User: The target is a bacterial YdhG-like domain-containing protein: MGAKGRRGPLVKRGAMPPDSAEKQLAGFLARFSPPIARLARAARTKLRQQLPGAVEMIYDNYYALVIGFGPTERPSEAILSIVAYPRHVSVAFLNGIELPDPEKRLAGDGKLVRHIRLQRASDLEDATVRALIREAVEHADAPFTKGRRRVIVRMVSAKQRPRRGML

The starting binder is a nanobody, numbered sequentially along its chain: QVQLQESGGGLVQAGGSLRLSCAVSGISVREYNMYWYRQAPGKQRELVAIIFVFGNIGYADSAKGRFTISRDNTKNTVYLQMDNLKPEDTAVYYCNAGEGGEDYWGQGTQVTVSS

Structure prediction before any mutation:
């Protein structure tokens, strides 16, 4: 019994091949209320436009759905994430403590992470927020390279708390 | 090559506190979701706490408000501070580093809470 070779033709009962990462993400978002799902999707579109070549790393975690953005597949090199909660969507700056923030746009008191709670996706187009995103790219441990764009499902927890909250 | 070593378990009276440590080598705690699970005799292993690679934290309902997960990237170590312990917290506690299919587990540390 060698460690080489695929076992594609033999599938145990209850085991299914995963859907594409995009299809899985669509399913994860569909569990949220329509306003939250629309906001998260719109925020994703805006960040993709500002981060050409970003690798997206998806974690469907117990309490939140997280989409990390980085220049490579390494989670430690990610610079931003979208965090969808049942009642709101935030964009986290994963090394936000390092960023110049003269307008005090960032919230949070953790060691590294800062965030902006989105009221609408166009908040990501505000000049102050665009400047913060540019600074995050400049502080990244690796450069963003066009043609590297990928979407990867990294984690689907066994359980998730309810995604729909009161609006 | 990857090793997760739990410590800090023991016997404690109800209402007491313990701090568990998970020392990690061979991988960076900064690059993995890090978990604490526990398993009581005759029960299924259950998630207690998670610190996500991007810094978000989650807790099981049974742990919320009493337990605190943290991560020290410099020491490559994950902690579980457990306060106001109850007899139902008695279990073997396991540290885990996971990417949804490639799991690394420690050997576990026993926590026993006497009434």
């Amino acid at each position: 019994m060698g460690a080489k070779g695929r076992r594609g033709p033999l599938v145990k009962r209850g085991a299914m091949p995963p859907d594409s990462a995009e299809k899985q993400l669509a399913g994860f978002l569909a569990r949220f209320s329509p306003p939250i799902a629309r906001l998260a999707r719109a925020a994703r579109t805006k960040l993709r436009q500002q981060l050409p070549g970003a690798v997206e790393m998806i974690y469907d975690n117990y309490y939140a759905l997280v989409i990390g953005f980085g220049p490579t597949e390494r989670p430690s090199e990610a610079i931003l994430s979208i965090v969808a909660y049942p009642r709101h969507v935030s964009v986290a700056f994963l090394n936000g403590i390092e960023l110049p923030d003269p307008e005090k746009r960032l919230a949070g008191d953790g060691k590294l992470v800062r965030h902006i709670r989105l009221q609408r996706a166009s908040d990501l187009e505000d000049a102050t927020v665009r400047a913060l995103i540019r600074e995050a790219v400049e502080h990244a441990d690796a450069p963003f390279t066009k043609g590297r764009r990928r979407v990867i499902v990294r984690m689907v927890s066994a359980k998730q708390r309810p995604r729909r909250g009161m609006l | 090559q990857v090793q997760l070593q739990e410590s800090g378990g023991g016997l404690v009276q109800a209402g007491g506190s313990l701090r568990l440590s998970c020392a990690v080598s061979g991988i960076s705690v900064r690059e993995y979701n890090m978990y604490w699970y526990r398993q009581a005799p005759g029960k299924q292993r259950e998630l207690v706490a998670i610190i996500f690679v991007f810094g978000n934290i989650g807790y099981a309902d049974s742990a919320k408000g009493r337990f605190t997960i943290s991560r020290d990237n410099t020491k490559n170590t994950v902690y579980l501070q457990m306060d106001n312990l109850k007899p139902e917290d008695t279990a073997v506690y396991y540290c885990n580093a996971g990417e949804g299919g490639e799991d690394y587990w420690g050997q576990g540390t026993q926590v026993t809470v006497s009434s």

Where is the site?

Reply: It spans target strand residues such as Tyr59, Val66 and Tyr85, helical Pro75 and Ser76, and loop residues including Asn61, Tyr63 and Arg154. All structures and binding effects here are computed, not measured. Each step edits the best design so far, and only improvements carry forward.

User: Suppose G100L goes into CDR3. What happens to binding?

Reply: The starting binder has no reliable pose, so Gly100 has no known partner. Little change is predicted. Leucine leaves the placement just as uncertain.

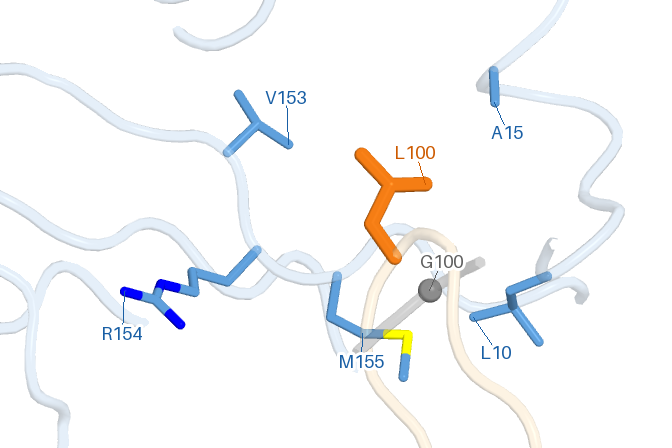
G100L near target Arg154 and Met155, with old side chains gray, new ones orange and target residues blue. Only one of the repeated predictions is pictured each time, with dashes for its possible hydrogen bonds; the discussion ignores those that don't recur across predictions.

User: Does G58N, in CDR2, hurt binding?

Reply: Gly58 likewise has no assignable contacts. The edit is predicted to help, and it carries forward. A credible pose emerges with Asn58 against target Tyr63, probably because the ring now has a side chain to rest on.

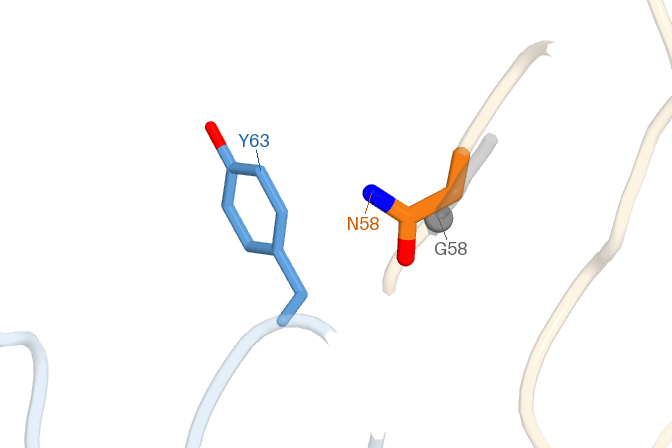
G58N beside target Tyr63.

User: With N33T+N56F+N58G+E102D, does the binder hold more firmly?

Reply: Asn33 in CDR1 grazes target Asn61 and Met155, Asn56 grazes target Tyr85, Asn58 meets target Tyr63, and Glu102 has no regular partner. The predicted hold is less firm. The pose becomes unreliable, plausibly because the helpful Asn58 is gone.

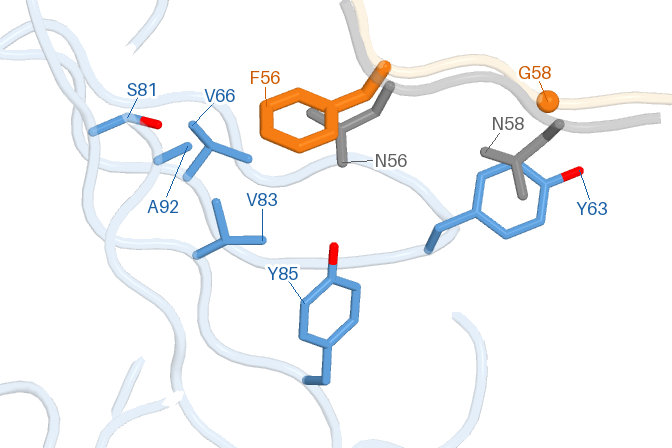
N56F+N58G near target Tyr63, Val83 and Tyr85.

User: Thinking about F54L+E99K+G101N+E102D. Worth it?

Reply: Phe54 in CDR2 nestles among target Tyr59, Val66, Gly68, Pro75, Ala78 and Leu94. Glu99 forms a salt bridge with target Arg154, while Gly101 and Glu102 lack lasting contacts. Probably not: predicted binding falls sharply. No clear pose remains. Leucine may underfill the pocket and lysine may repel the arginine, but the effects are not separated.

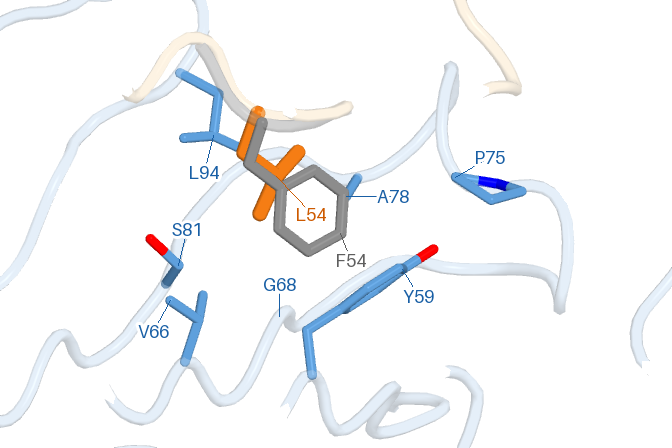
F54L among target Tyr59, Val66 and Leu94.

User: Suppose we introduce R30K+E31Q+N33K+E102W. What follows?

Reply: Arg30 and Glu31 in CDR1 hydrogen-bond to target Ser76, and Glu31 also leans on target Pro75. Asn33 skims target Asn61 and Met155; Glu102 is free. Binding would probably weaken greatly. The placement turns uncertain, perhaps because the polar grip on the helix is disturbed.

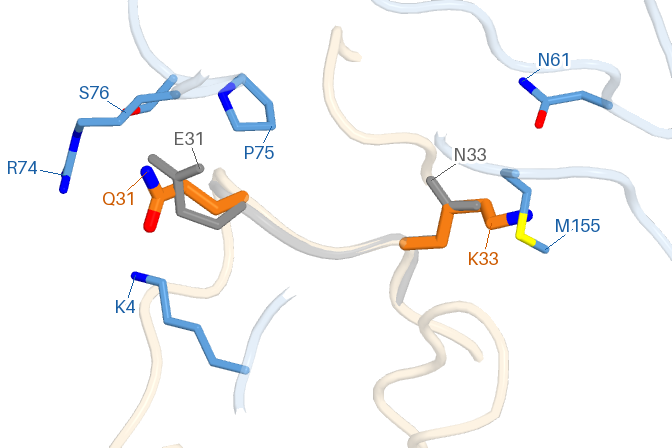
E31Q+N33K near target Asn61, Arg74 and Ser76.

User: Does G98R hurt?

Reply: Gly98 in CDR3 makes no consistent target contact. Yes, the edit is predicted to hurt this design. The pose loses definition, for reasons the contacts don't reveal.

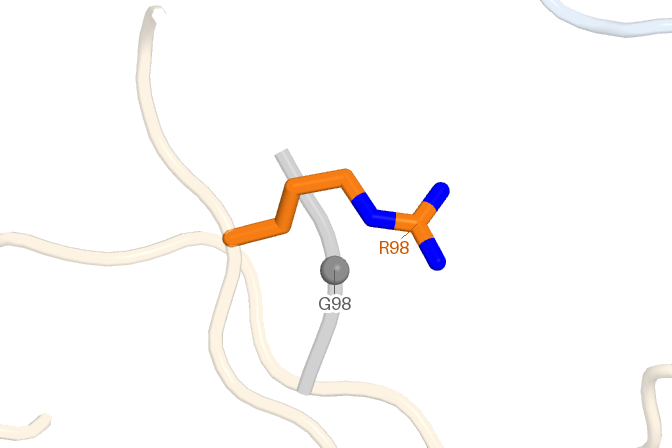
G98R, with no target residue close enough to draw.

User: Would F52E+N56Y+G100Y+G101A give a firmer hold?

Reply: Phe52 rests on target Asn61, Asn56 brushes target Tyr85, Gly100 brushes target Arg154 and Met155, and Gly101 is unengaged. The predicted hold is about as firm as before. In a shifted pose, Glu52 hydrogen-bonds to target Asn61, while Tyr100 pairs backbones with target Arg154 and lies against it and Val156. Tyr56 and Ala101 add little contact. New hydrogen bonds may merely repay the cost of shedding water.

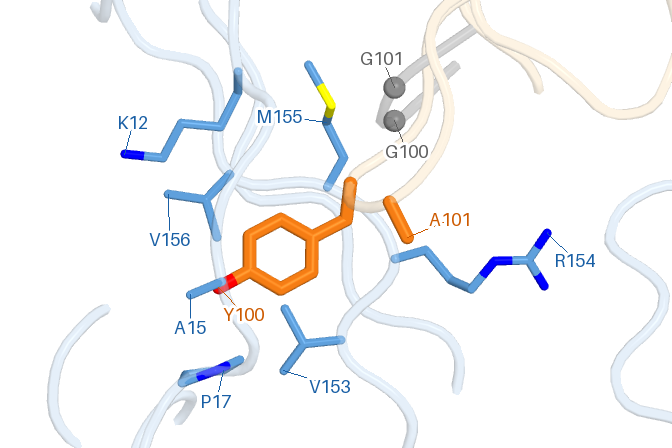
G100Y+G101A near target Arg154, Met155 and Val156.

User: Is Y32S worth making?

Reply: Tyr32 in CDR1 has no stable target partner. Probably not; a large drop is predicted. No dependable pose survives. The ring may support the binder's own loops, though the contacts cannot show that.

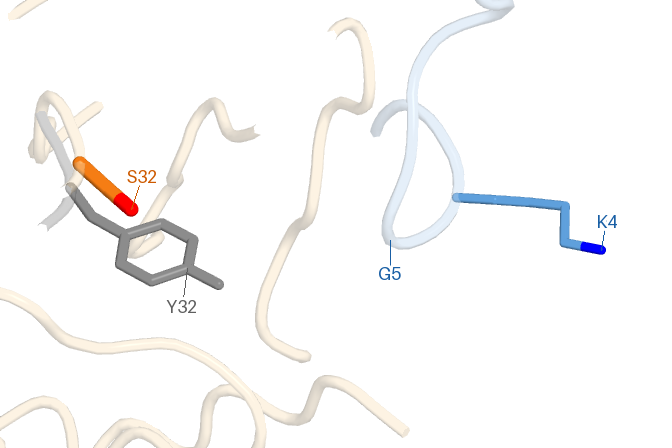
Y32S near target Lys4 and Gly5.

User: Suppose the edits are F54L+Y104N. What happens?

Reply: Phe54 occupies the pocket around target Val66 and Leu94, while Tyr104 in CDR3 stays off the interface. Binding would likely weaken. The pose is again doubtful, consistent with leucine filling less space, though Y104N may contribute.

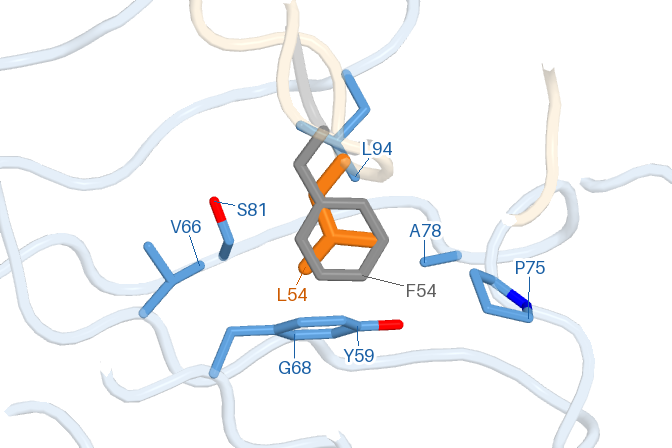
F54L near target Val66, Ala78 and Leu94.

User: Does V53P hurt binding?

Reply: Val53 in CDR2 sits against target Tyr59 and Pro75. Yes, the predicted loss is large. The binder has no settled position. Proline restricts the backbone and removes its amide hydrogen, which could misplace neighboring Phe54.

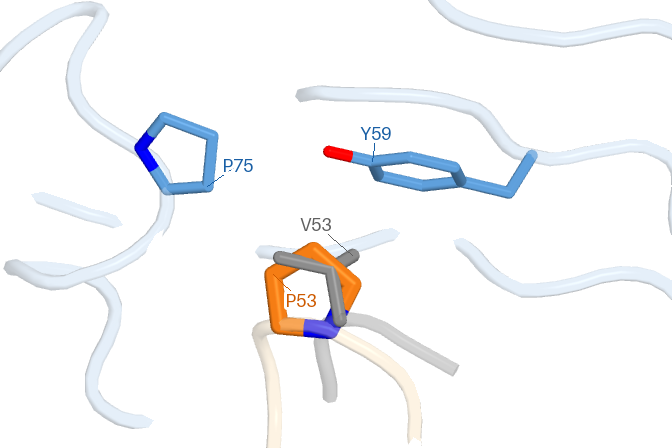
V53P beside target Tyr59 and Pro75.

User: With R30L+Y32W+F52H+F54Y, is the hold firmer?

Reply: Arg30 bonds to target Ser76's backbone, Tyr32 lacks a partner, Phe52 touches target Asn61, and Phe54 fills the pocket. No, it is predicted to be much less firm. The pose is unresolved. Leucine cannot make arginine's hydrogen bond, and tyrosine may bury a hydroxyl in greasy surroundings, but no single edit can be blamed.

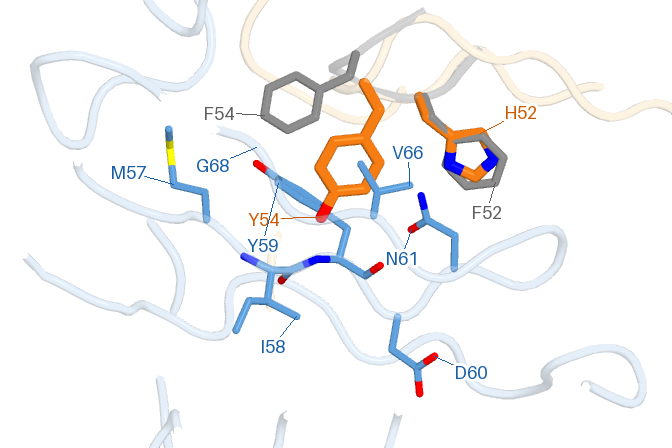
F52H+F54Y near target Tyr59, Asn61 and Val66.

User: Thinking about Y59V+G98R. Worthwhile?

Reply: Neither the binder's own Tyr59, in CDR2, nor Gly98 regularly touches the target. Probably not; predicted binding drops steeply. There is no trustworthy pose, and the contacts offer no explanation.

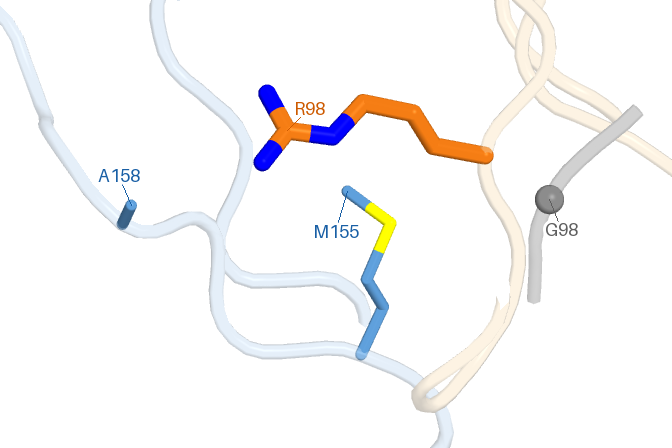
G98R near target Met155 and Ala158.

User: Suppose F54W is introduced alone. What then?

Reply: Phe54 is enclosed by target residues including Tyr59, Val66 and Leu94. Binding would probably become far weaker. The pose is no longer reliable, suggesting that tryptophan's double ring is too bulky for this pocket.

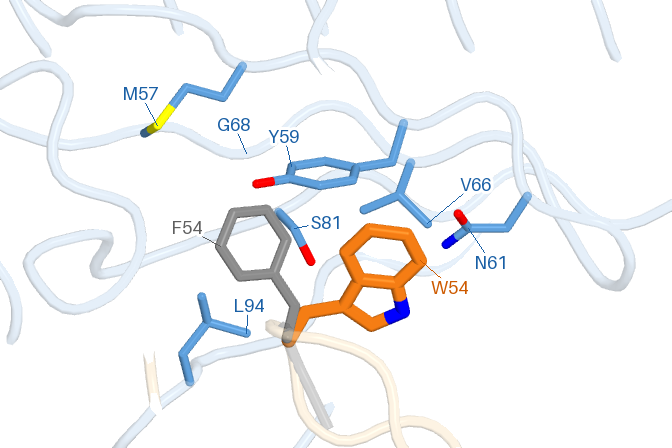
F54W among target Tyr59, Val66 and Leu94.

User: Does N33T+N56M+Y59V+G101R hurt?

Reply: Asn33 lightly touches target Asn61 and Met155, and Asn56 target Tyr85; binder Tyr59 and Gly101 are unengaged. No, a large gain is predicted, and all four edits carry forward.

The pose shifts. Met56 lies across target Val83, Ala92 and His115, Thr33 hydrogen-bonds to target Asn61, Arg101 grazes target Ala158, and Val59 stays free. Binder Leu47 also reaches target Tyr63, and Phe52 reaches target Ala64 and Val66. Flexible, nonpolar methionine plausibly suits its patch better than asparagine, but the credit belongs to the set.

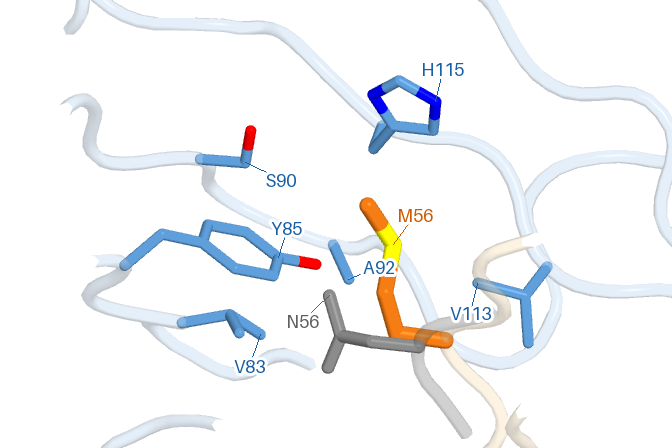
N56M near target Val83, Ala92 and His115.

User: Would F54W+G100T make the binder hold more firmly?

Reply: Phe54's pocket now includes target Met57 and Ser81, and Gly100 skims target Ser157 and Ala158. No, much less firmly, by prediction. In an altered pose, Trp54 loses target Met57, Gly68, Pro75 and Ser81, while binder Leu47 and Ile50 leave target Tyr63. Thr100 gains hydrogen bonds to the backbone of target Val153 and Arg154, apparently too little to offset a poorly seated ring.

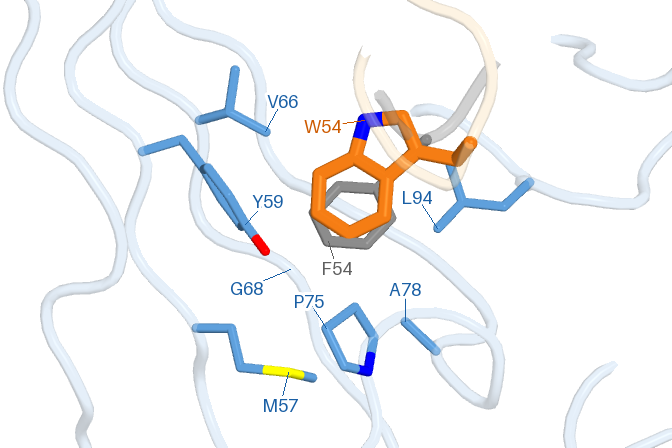
F54W near target Met57, Val66 and Leu94.

User: Is M56N+N58G+V59Y+R101G worth it?

Reply: Met56 covers target Val83, Ala92 and His115. Asn58 touches target Tyr63 and hydrogen-bonds to target Tyr85. Val59 is free, and Arg101 brushes target Ala158. Probably not; binding is predicted to fall greatly. The pose becomes uncertain, likely through lost CDR2 contacts. Thr33, the only edit left from the start, seems insufficient alone.

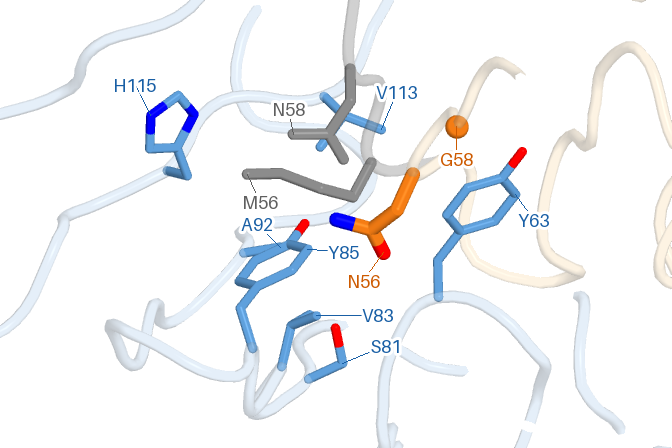
M56N+N58G near target Tyr63, Tyr85 and His115.

User: Suppose we add G98R+E102D. What happens?

Reply: Neither Gly98 nor Glu102 has a steady target partner. Binding would likely improve, and both edits carry forward. The pose moves, with Arg98 just reaching target Met155 and Asp102 still free. Those contacts hardly explain the gain. G98R alone hurts an earlier design in the predictions, so its effect may depend on surrounding residues.

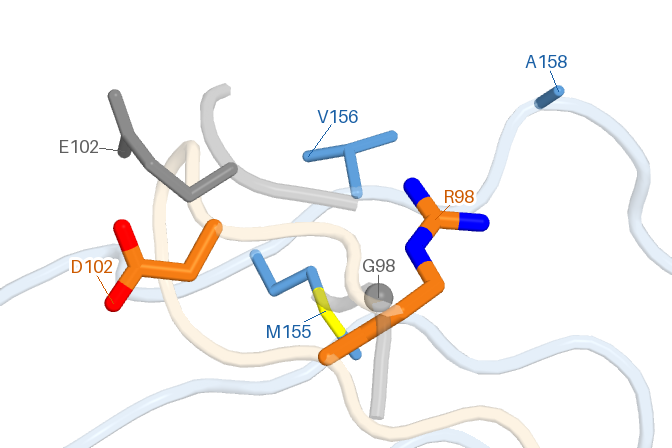
G98R+E102D near target Met155, Val156 and Ala158.

User: Does V53M+G55Y+R98L+G100W hurt binding?

Reply: Val53 rests on target Tyr59, Gly55 brushes target Val113, Arg98 brushes target Met155, and Gly100 shares a backbone hydrogen bond with target Arg154. Yes, severely, according to the prediction. No convincing pose remains. Larger residues around Phe54 could crowd CDR2, though the CDR3 edits may matter too.

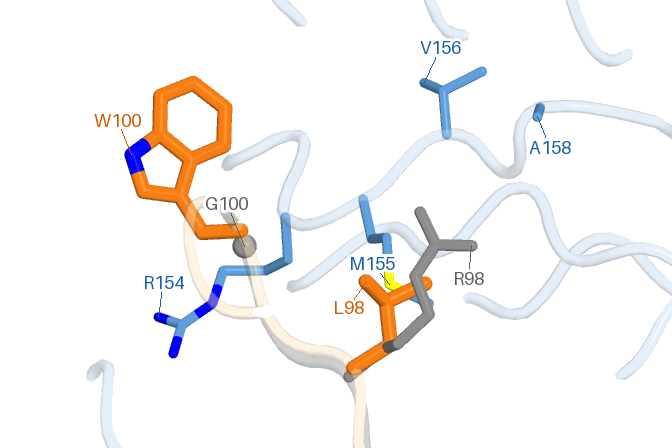
R98L+G100W near target Arg154, Met155 and Val156.

User: Which design is best overall?

Reply: The one carrying N33T+N56M+N58-bearing CDR2 and the later CDR3 changes, or in full, N33T+N56M+G58N+Y59V+G98R+G101R+E102D: QVQLQESGGGLVQAGGSLRLSCAVSGISVREYTMYWYRQAPGKQRELVAIIFVFGMINVADSAKGRFTISRDNTKNTVYLQMDNLKPEDTAVYYCNAREGRDDYWGQGTQVTVSS

Its modelled interface is confident, and its predicted binding is far better than the start's.

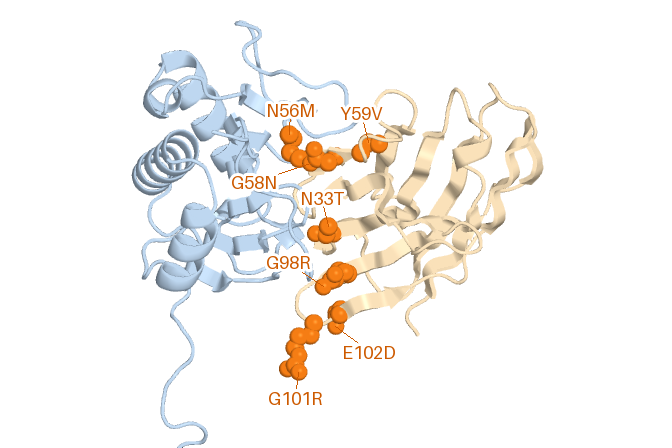
The final complex, with the target pale blue, the binder pale orange and changed side chains as orange spheres.

User: What does this target want from a binder?

Reply: The predictions favor an interface centered on CDR2. Phe54 fills the largely nonpolar pocket around target Tyr59, Val66 and Leu94, flanked by hydrophobic Phe52 and Val53. Flexible Met56 covers target Ala92, Val113 and His115. Small, polar Asn58 hydrogen-bonds to target Tyr85 and joins Leu47 and Ile50 against target Tyr63.

Around that core, they favor complementary charges: binder Arg30 with target Asp141, Glu31 with target Arg74, Asp72 with target Lys111, and Glu99 with target Arg154. Arg30 and Glu31 also hydrogen-bond to target Ser76, and position 100 offers its backbone to target Arg154.

They disfavor tryptophan at binder position 54, proline at 53, serine at 32 and a return to glycine at 58. Leucine or tyrosine at 54 and charge reversal at 99 also look unfavorable, although they appear only alongside other edits.